The target was an SGNH hydrolase-type esterase domain-containing protein from bacteria.

Target sequence: MKTIICYGDSNTWGYNPVSKERHEYNSRWTTVLQRELGNDYLVIPEGLNGRTTVWEDPIELHKNGASYLPPCLESHKPVDLVVIMLGTNDLKQRFSLPEVDIAAGAGVLVDIVKKVISAREAQLLKF

Starting nanobody binder (both chains numbered sequentially as shown): DVQLQASGGGSVQAGGSLRLSCVASQNILDFQMMGWYRQVPGSQRERVALILKSWTDYAGSVEGRFTISRDNAKNSIYLQMNNLKPEDSAVYYCRAQSSKFYWGQGTQVTVSS

Computed backbone of the complex, before any changes:
């Protein structure tokens, strides 16, 4: 059985912007992925509303993706694939980041995955 | 709202190739996953291939013969089908997942002996 961590933001958490609630369990894309892949995979959703790649948000605390990724990976070992779906929250006006720095932030997360789980795969869904 | 337009089906002899296309009405980067499914009359739709950004997964019956790919500039995904067999004959559908799932209209693939 292979383990996939889906590490992301509100889209991975399952936030519904119309209803302002969480999507029903069976409608979350991580649940759908688990069903499509069957019992040969374990899909672990790790979405957090407002999560950034590497940027500390002084207003919305605890949103830095780089801070939680190492303990997240260690808690779920063994991990075969990490699917990173982040970057939207890096565009917050209070960060004023150029696109090159957002791409660099995504690269830092990939490097963390490689370091913690040694040459395992990371897939960056955004950017 | 989201529209998916599948095309590229047709008739071929066994051993032949076809390439299916699915064009989305919105930026496909907004979808968490896309895929191809197929259905023969009287059966359930079956998954043929899934794609996230670059990670792919295939049904065992098509692995090694079919390749799913995406072209972000054209808002499209593709299914390259090589070494086609009569049992690959079906209506093929593309699917996209975001806040909900969307189906394209089917395109018929017919493989003759």
């Amino acid at each position: 059985m292979k383990t996939i961590i889906c590490y992301g933001d509100s889209n991975t958490w399952g936030y519904n912007p119309v209803s302002k609630e969480r999507h029903e369990y069976n409608s979350r894309w991580t649940t759908v992925l688990q069903r499509e892949l069957g019992n040969d995979y374990l899909v672990i959703p790790e979405g957090l509303n407002g999560r950034t790649t590497v940027w500390e948000d002084p207003i919305e605390l605890h949103k830095n993706g780089a801070s939680y990724l190492p303990p997240c990976l260690e808690s779920h070992k063994p991990v075969d694939l990490v699917v990173i779906m982040l970057g939207t929250n890096d565009l917050k006006q209070r960060f004023s980041l150029p696109e090159v720095d957002i791409a660099a932030g995504a690269g830092v997360l990939v490097d963390i995955v490689k370091k913690v789980i040694s040459a395992r795969e990371a897939q960056l869904l955004k950017f | 709202d989201v529209q998916l337009q599948a095309s590229g089906g047709g008739s071929v002899q066994a051993g032949g190739s076809l390439r299916l296309s699915c064009v989305a009405s919105q930026n496909i980067l907004d979808f968490q996953m896309m895929g191809w499914y197929r259905q023969v009359p009287g059966s359930q739709r079956e998954r043929v291939a899934l794609i996230l950004k670059s990670w792919t997964d295939y049904a065992g019956s098509v692995e090694g013969r079919f390749t799913i790919s995406r072209d972000n500039a054209k808002n499209s995904i593709y299914l390259q089908m090589n070494n086609l067999k009569p049992e690959d004959s079906a209506v093929y559908y593309c699917r996209a997942q975001s806040s909900k799932f969307y189906w394209g209209q089917g395109t018929q693939v017919t493989v003759s002996s």

All structures and outcomes described here were computed, and none rests on a binding measurement.

The first variant, S54→Y in the binder's CDR2, scored below the starting design. The serine had formed a hydrogen bond with target Q123, whereas with tyrosine the model could not place the binder reliably. A large ring may not have fitted where a small hydroxyl side chain had served, but there were no dependable new contacts against which to check this.

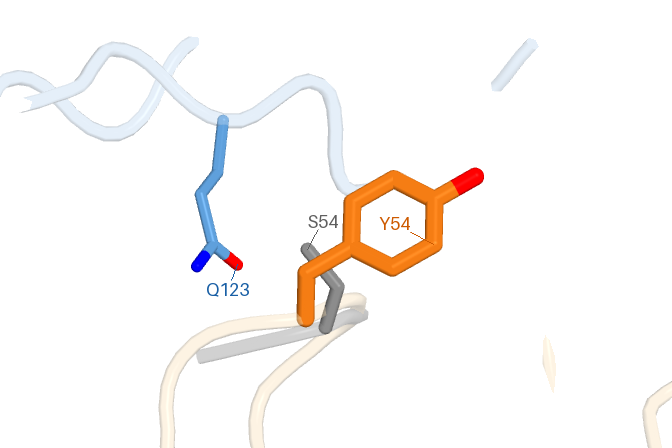
S54→Y is shown beside target Q123, with the old side chain in gray, the new one in orange and target residues in blue. Only one of the repeated predictions is pictured each time, with dashes for its possible hydrogen bonds; the text goes by what most predictions agree on, which may be fewer bonds.

With Q97→L in CDR3, the binder was less likely to bind, by the model, than the starting design. The glutamine had rested against target W29 and V32, both in a helix. Leucine might seem a natural partner for these nonpolar residues, yet the predicted binding arrangement became uncertain. The unbranched reach or polar tip of glutamine may have mattered, though the contacts did not establish this.

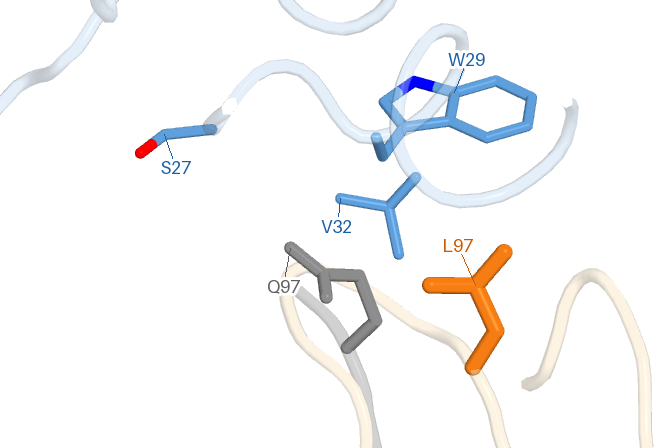
Q97→L is shown with target S27, W29 and V32.

K53→I in CDR2 scored above the starting design and became the running best. The lysine had hydrogen-bonded to the backbone of target L124 and lain against L124 and L125. Isoleucine kept only the contact with L125, so the contacts alone did not explain the gain. One possibility is that a compact hydrophobic side chain suited these nonpolar surroundings better than a flexible, charged one.

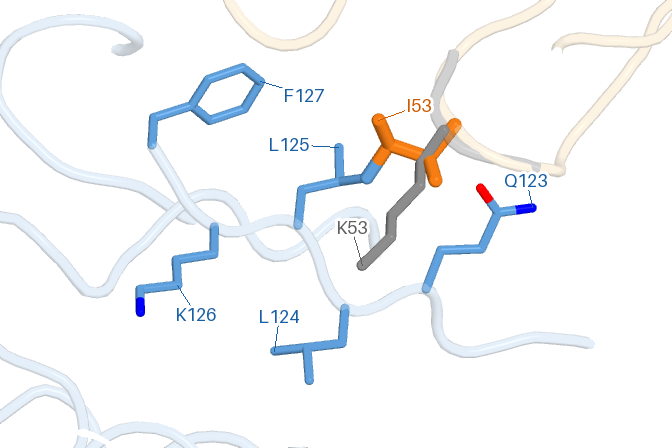
K53→I is shown alongside the target segment from Q123 to F127.

The combination Q32→I/I53→M/S54→N, spanning CDR1 and CDR2, fell below the running best. Binder Q32 had contacted target W29 and M85, but isoleucine reached only W29. Methionine at position 53 kept target L125 and added F127. At position 54, the serine by now only grazed target Q123, and asparagine made similarly faint contact with Q123 and L125. Elsewhere, binder M33 lost target V32, and binder W55 lost its backbone hydrogen bond to target Q123. These losses may have outweighed the added contact, but no single edit could be held responsible.

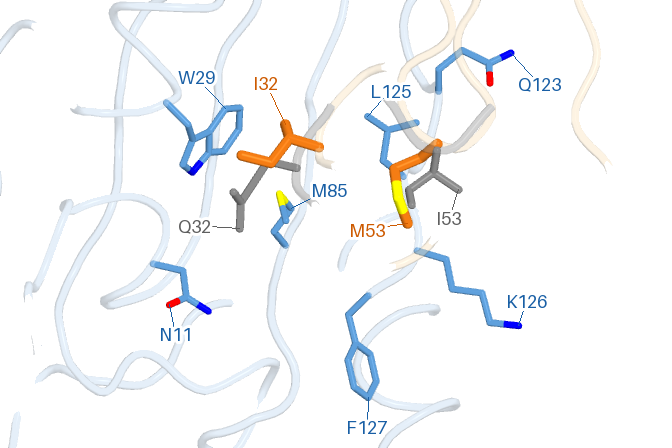
I53→M and Q32→I are shown with nearby target residues, including W29, M85, L125 and F127.

D57→I in CDR2 also scored below the running best. The aspartate had leaned on target L37 and hydrogen-bonded to target Y41. Isoleucine touched both residues, but its hydrocarbon side chain could not form the hydrogen bond. This suggested that a polar partner for the tyrosine was worth more here than additional nonpolar contact.

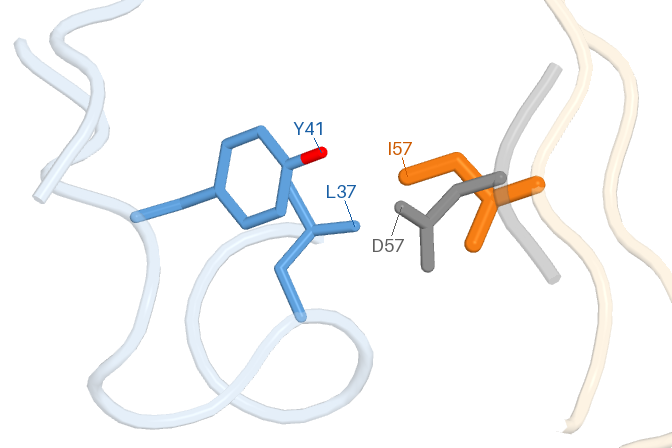
D57→I is shown next to target L37 and Y41.

By the model, M33→F in CDR1 made binding more likely, and this variant, which retained K53→I, became the running best. The methionine had contacted target W29, V32 and L33, whereas phenylalanine lay against V32, L33 and E36 along the same helix. In addition, binder L50 came against target L37, and binder D57 packed against target Y41. A broad, rigid ring plausibly covered this largely hydrophobic helix face better than a flexible chain did.

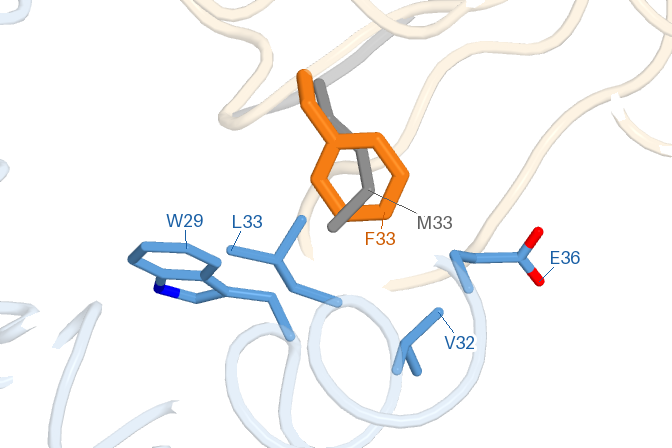
M33→F is shown against target W29, V32, L33 and E36.

L29→Y/F33→L/S99→Y, with edits in CDR1 and CDR3, scored far below the running best. Binder position 29 remained peripheral, exchanging a faint contact with target L125 for faint contacts with K126 and F127. Leucine at position 33 held target L33 but gave up V32 and E36. Binder S99 had only skimmed target H23 and S27, whereas tyrosine lay against P17, V18 and H23 and made a backbone hydrogen bond with H23.

Binder Q97 also gained a hydrogen bond to the backbone of target S27, and binder F101 reached target V32. However, the contacts of binder L50 with target L37 and the packing of binder D57 on target Y41 disappeared. The gains around CDR3 may have come at the expense of the fit along the helix, although the contributions of the edits could not be separated.

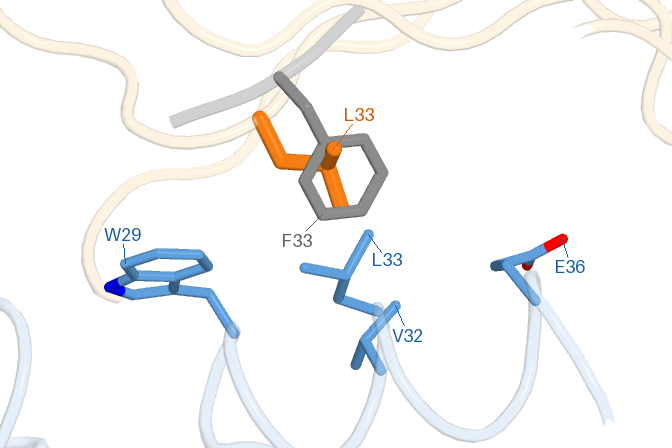
F33→L is shown with target W29, V32, L33 and E36.

W55→F in CDR2 scored about level with the running best and was not carried forward. The tryptophan had covered a hydrophobic patch formed by target I4, L37, Y41 and L81. Phenylalanine kept all but I4 and made a backbone hydrogen bond with target Q123. Nearby, binder L50 shifted from target L37 to L33 and E36, binder L52 gained target L33, and binder D57 stopped packing against target Y41. The smaller aromatic ring apparently covered enough of the patch, with its neighbors adjusting around it.

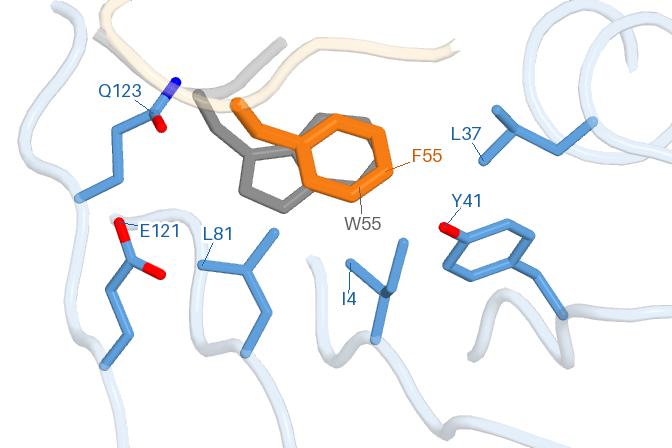
W55→F is shown among target residues including I4, L37, Y41, L81 and Q123.

Q32→N/D57→N/S99→N, which placed an asparagine in each CDR, scored above the running best and replaced it. Binder N32 preserved the glutamine's contacts with target W29 and M85 and added a hydrogen bond to target N11. Binder N57 kept the contact with target L37 and the hydrogen bond to Y41, though it no longer packed against that tyrosine. Where binder S99 had brushed target H23 and S27, N99 settled against H23 and hydrogen-bonded to the backbones of target N11 and W29.

Binder F33 lost target E36 and binder L50 lost target L37, so neither contact seemed essential. The short amide of asparagine can both donate and accept hydrogen bonds, and the new polar links offered a plausible reason for the gain. The edits were carried forward together, and none could be credited individually.

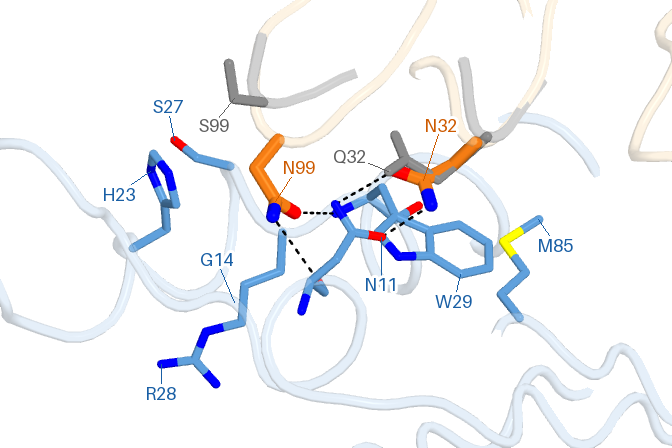
Q32→N and S99→N are shown with surrounding target residues, including N11, H23, W29 and M85.

N32→F in CDR1 left the binder less likely to bind, by the model, than the running best. Phenylalanine touched target N11, W29 and M85 but could not reproduce the asparagine's hydrogen bond to N11. Binder N99 lost its bonds to the backbones of target N11 and W29, and binder F33 lost target W29. A new hydrogen bond from binder N99 to target H23 and a contact between binder L52 and target L125 did not compensate. The ring probably disturbed a polar network shared by CDR1 and CDR3.

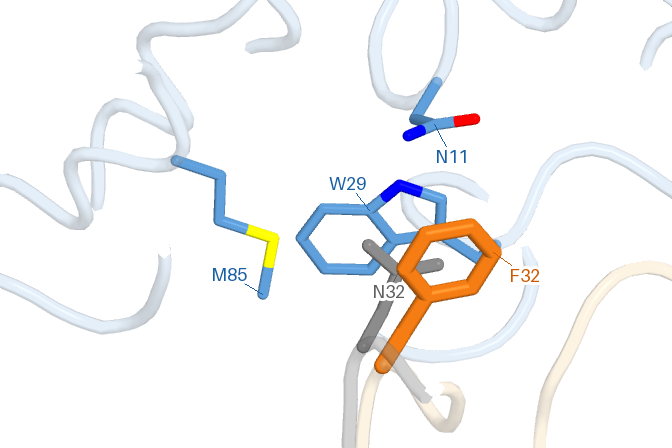
N32→F is shown near target N11, W29 and M85.

F33→Q/L52→K/I53→L, in CDR1 and CDR2, scored far below the running best. Beforehand, binder F33 had contacted target W29 and L33, binder L52 had sat against target L33, V83 and M85, and binder I53 had come to rest on target M85. The variant yielded no reliable arrangement on the target. Introducing an amide and a positive charge into this hydrophobic cluster was a likely cause, but the effect of each edit remained unresolved.

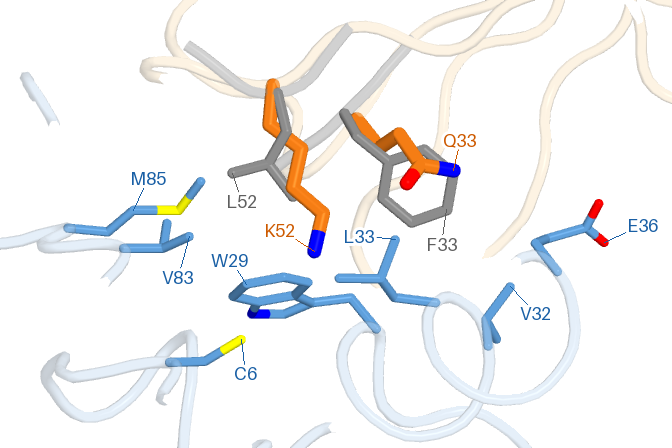
L52→K and F33→Q are shown with the variant overlaid on the earlier design's pose, near target residues including W29, L33, V83 and M85.

The CDR3 edit S98→L scored below the running best. The serine had made only glancing contact with target S27 and W29, and leucine merely brushed W29. Meanwhile, binder N99 lost both its hydrogen bond to the backbone of target N11 and its contact with H23, and binder N32 lost target M85. Position 98 thus seemed to matter indirectly, perhaps because a small residue let the loop present N99 to the target.

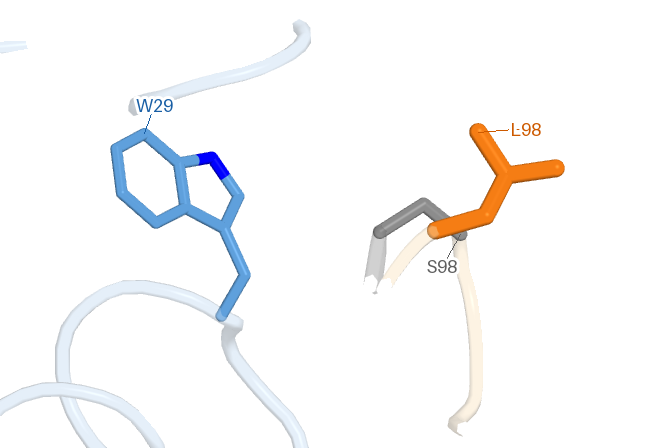
S98→L is shown beside target W29.

Binding was less likely, by the model, with W55→T in CDR2 than with the running best. Of the tryptophan's contacts with target I4, L37, Y41 and L81, threonine retained only L81. Binder L52 also lost target V83, while binder N32 gained a hydrogen bond to target W29. Together with the tolerance of phenylalanine, this suggested that the patch needed a broad nonpolar surface that threonine was too small to supply.

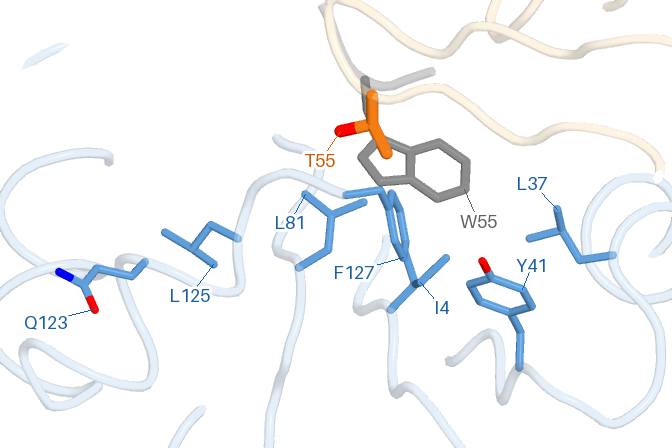
W55→T is shown with target residues including I4, L37, Y41 and L81.

R95→K in CDR3 left the predicted standing essentially unchanged, and the running best kept its arginine. Both side chains formed a salt bridge with target E36, and in the variant binder F33 and L50 also touched that glutamate. Either long, positively charged residue appeared able to fill this role.

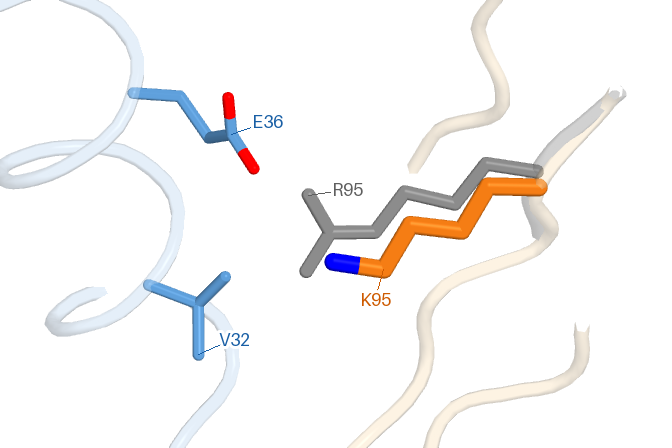
R95→K is shown with target V32 and E36.

L52→W in CDR2 scored far below the running best. The leucine had fitted against target L33, V83 and M85, whereas tryptophan kept V83 and M85 but exchanged L33 for Q123. CDR1 was affected as well: binder D30 and F31 met target K126, binder F33 met target V83, and binder N32 lost its hydrogen bond to target N11 along with its contacts with W29 and M85. The bulky indole was probably too large for the site and shifted the binder away from its earlier fit.

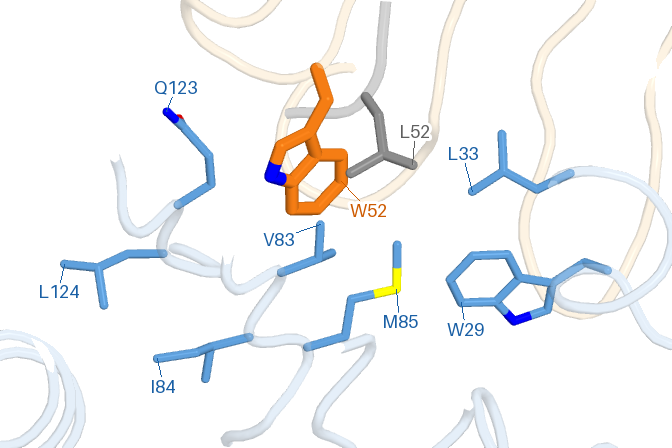
L52→W is shown among target residues including L33, V83, M85 and Q123.

L52→I scored on a par with the running best and was not retained. Isoleucine maintained the leucine's contacts with target L33 and V83, though not with M85. In light of the tryptophan result, this CDR2 site appeared to favor a medium-sized aliphatic residue while being fairly indifferent to its branching.

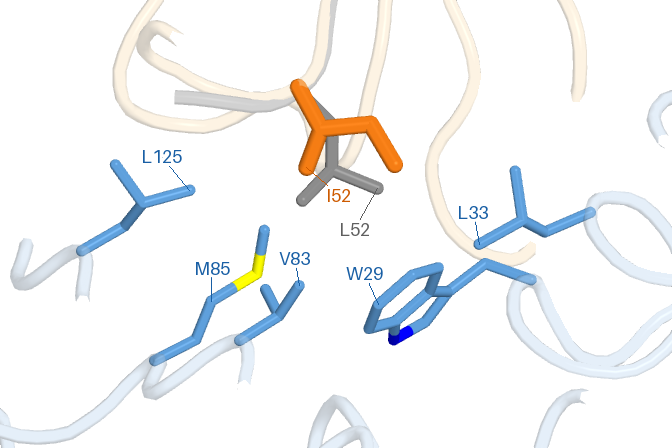
L52→I is shown with target residues including L33, V83 and M85.

S54→G/W55→Y/R95→Y, in CDR2 and CDR3, was much less likely to bind, by the model, than the running best. Neither serine nor glycine at position 54 made lasting contact with the target. Tyrosine at position 55 hydrogen-bonded to target Y41 and touched Y41 and L81, but gave up I4 and L37. Tyrosine at position 95 abandoned the salt bridge with target E36 and only grazed target V32, while binder Q97 gained target W29. Loss of the charge pair and thinner coverage of the hydrophobic patch were both plausible causes, and glycine may also have loosened the loop, but these effects were not isolated.

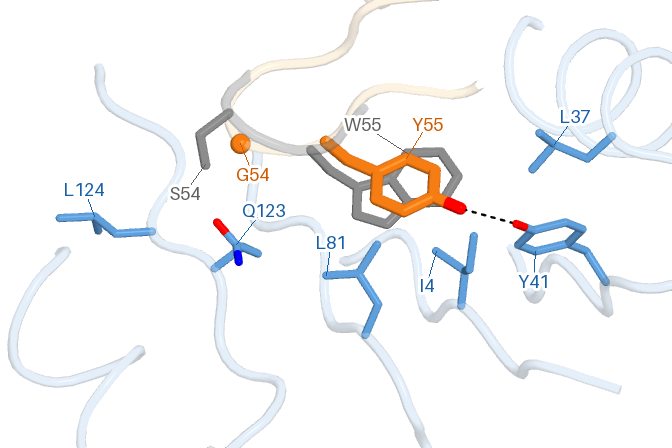
W55→Y and S54→G are shown with target residues including I4, L37, Y41 and L81.

The best design overall carried Q32→N/M33→F/K53→I/D57→N/S99→N. It scored far above the starting design, and its interface was predicted with confidence.

Final sequence: DVQLQASGGGSVQAGGSLRLSCVASQNILDFNFMGWYRQVPGSQRERVALILISWTNYAGSVEGRFTISRDNAKNSIYLQMNNLKPEDSAVYYCRAQSNKFYWGQGTQVTVSS

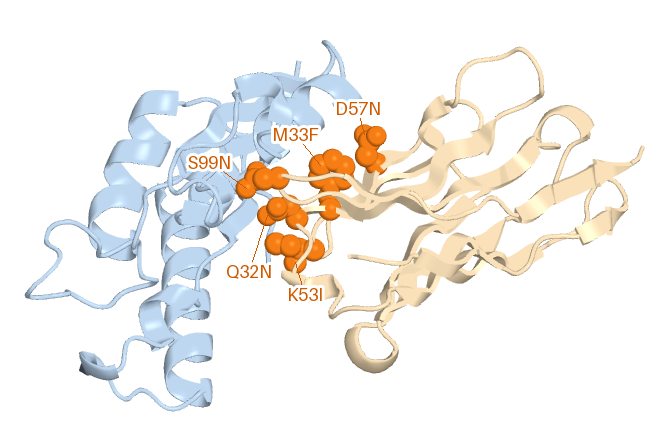
The whole final complex is shown with the target in pale blue, the binder in pale orange and the side chains that differ from the start as orange spheres.

The predictions favored a binder with a closely fitted hydrophobic center. This meant phenylalanine at binder position 33 against target W29 and L33, leucine or isoleucine at 52 against target L33 and V83, and isoleucine rather than lysine at 53, near target M85. Position 55 was best served by tryptophan or phenylalanine over the patch around target L37, Y41 and L81.

Around this center, the model favored polar partners. Arginine or lysine at binder position 95 paired with target E36, which also formed hydrogen bonds with framework Y37 through its side chain or backbone and with framework R47 through its backbone, although neither framework residue was varied. Asparagines at binder positions 32, 57 and 99 were favored as a set, bonding respectively to target N11, target Y41 and the backbones of target N11 and W29. Binder Q97, beside target V32, was preferred to leucine.

The predictions argued against bulky rings at binder positions 32, 52 and 54, hydrophobic replacements at 57 and 98, and a small residue at 55. Combinations that put polar or charged residues into the hydrophobic center or removed the charge at 95 also fared poorly. Added contacts generally brought no predicted benefit when they displaced the hydrogen bonds and close packing already present.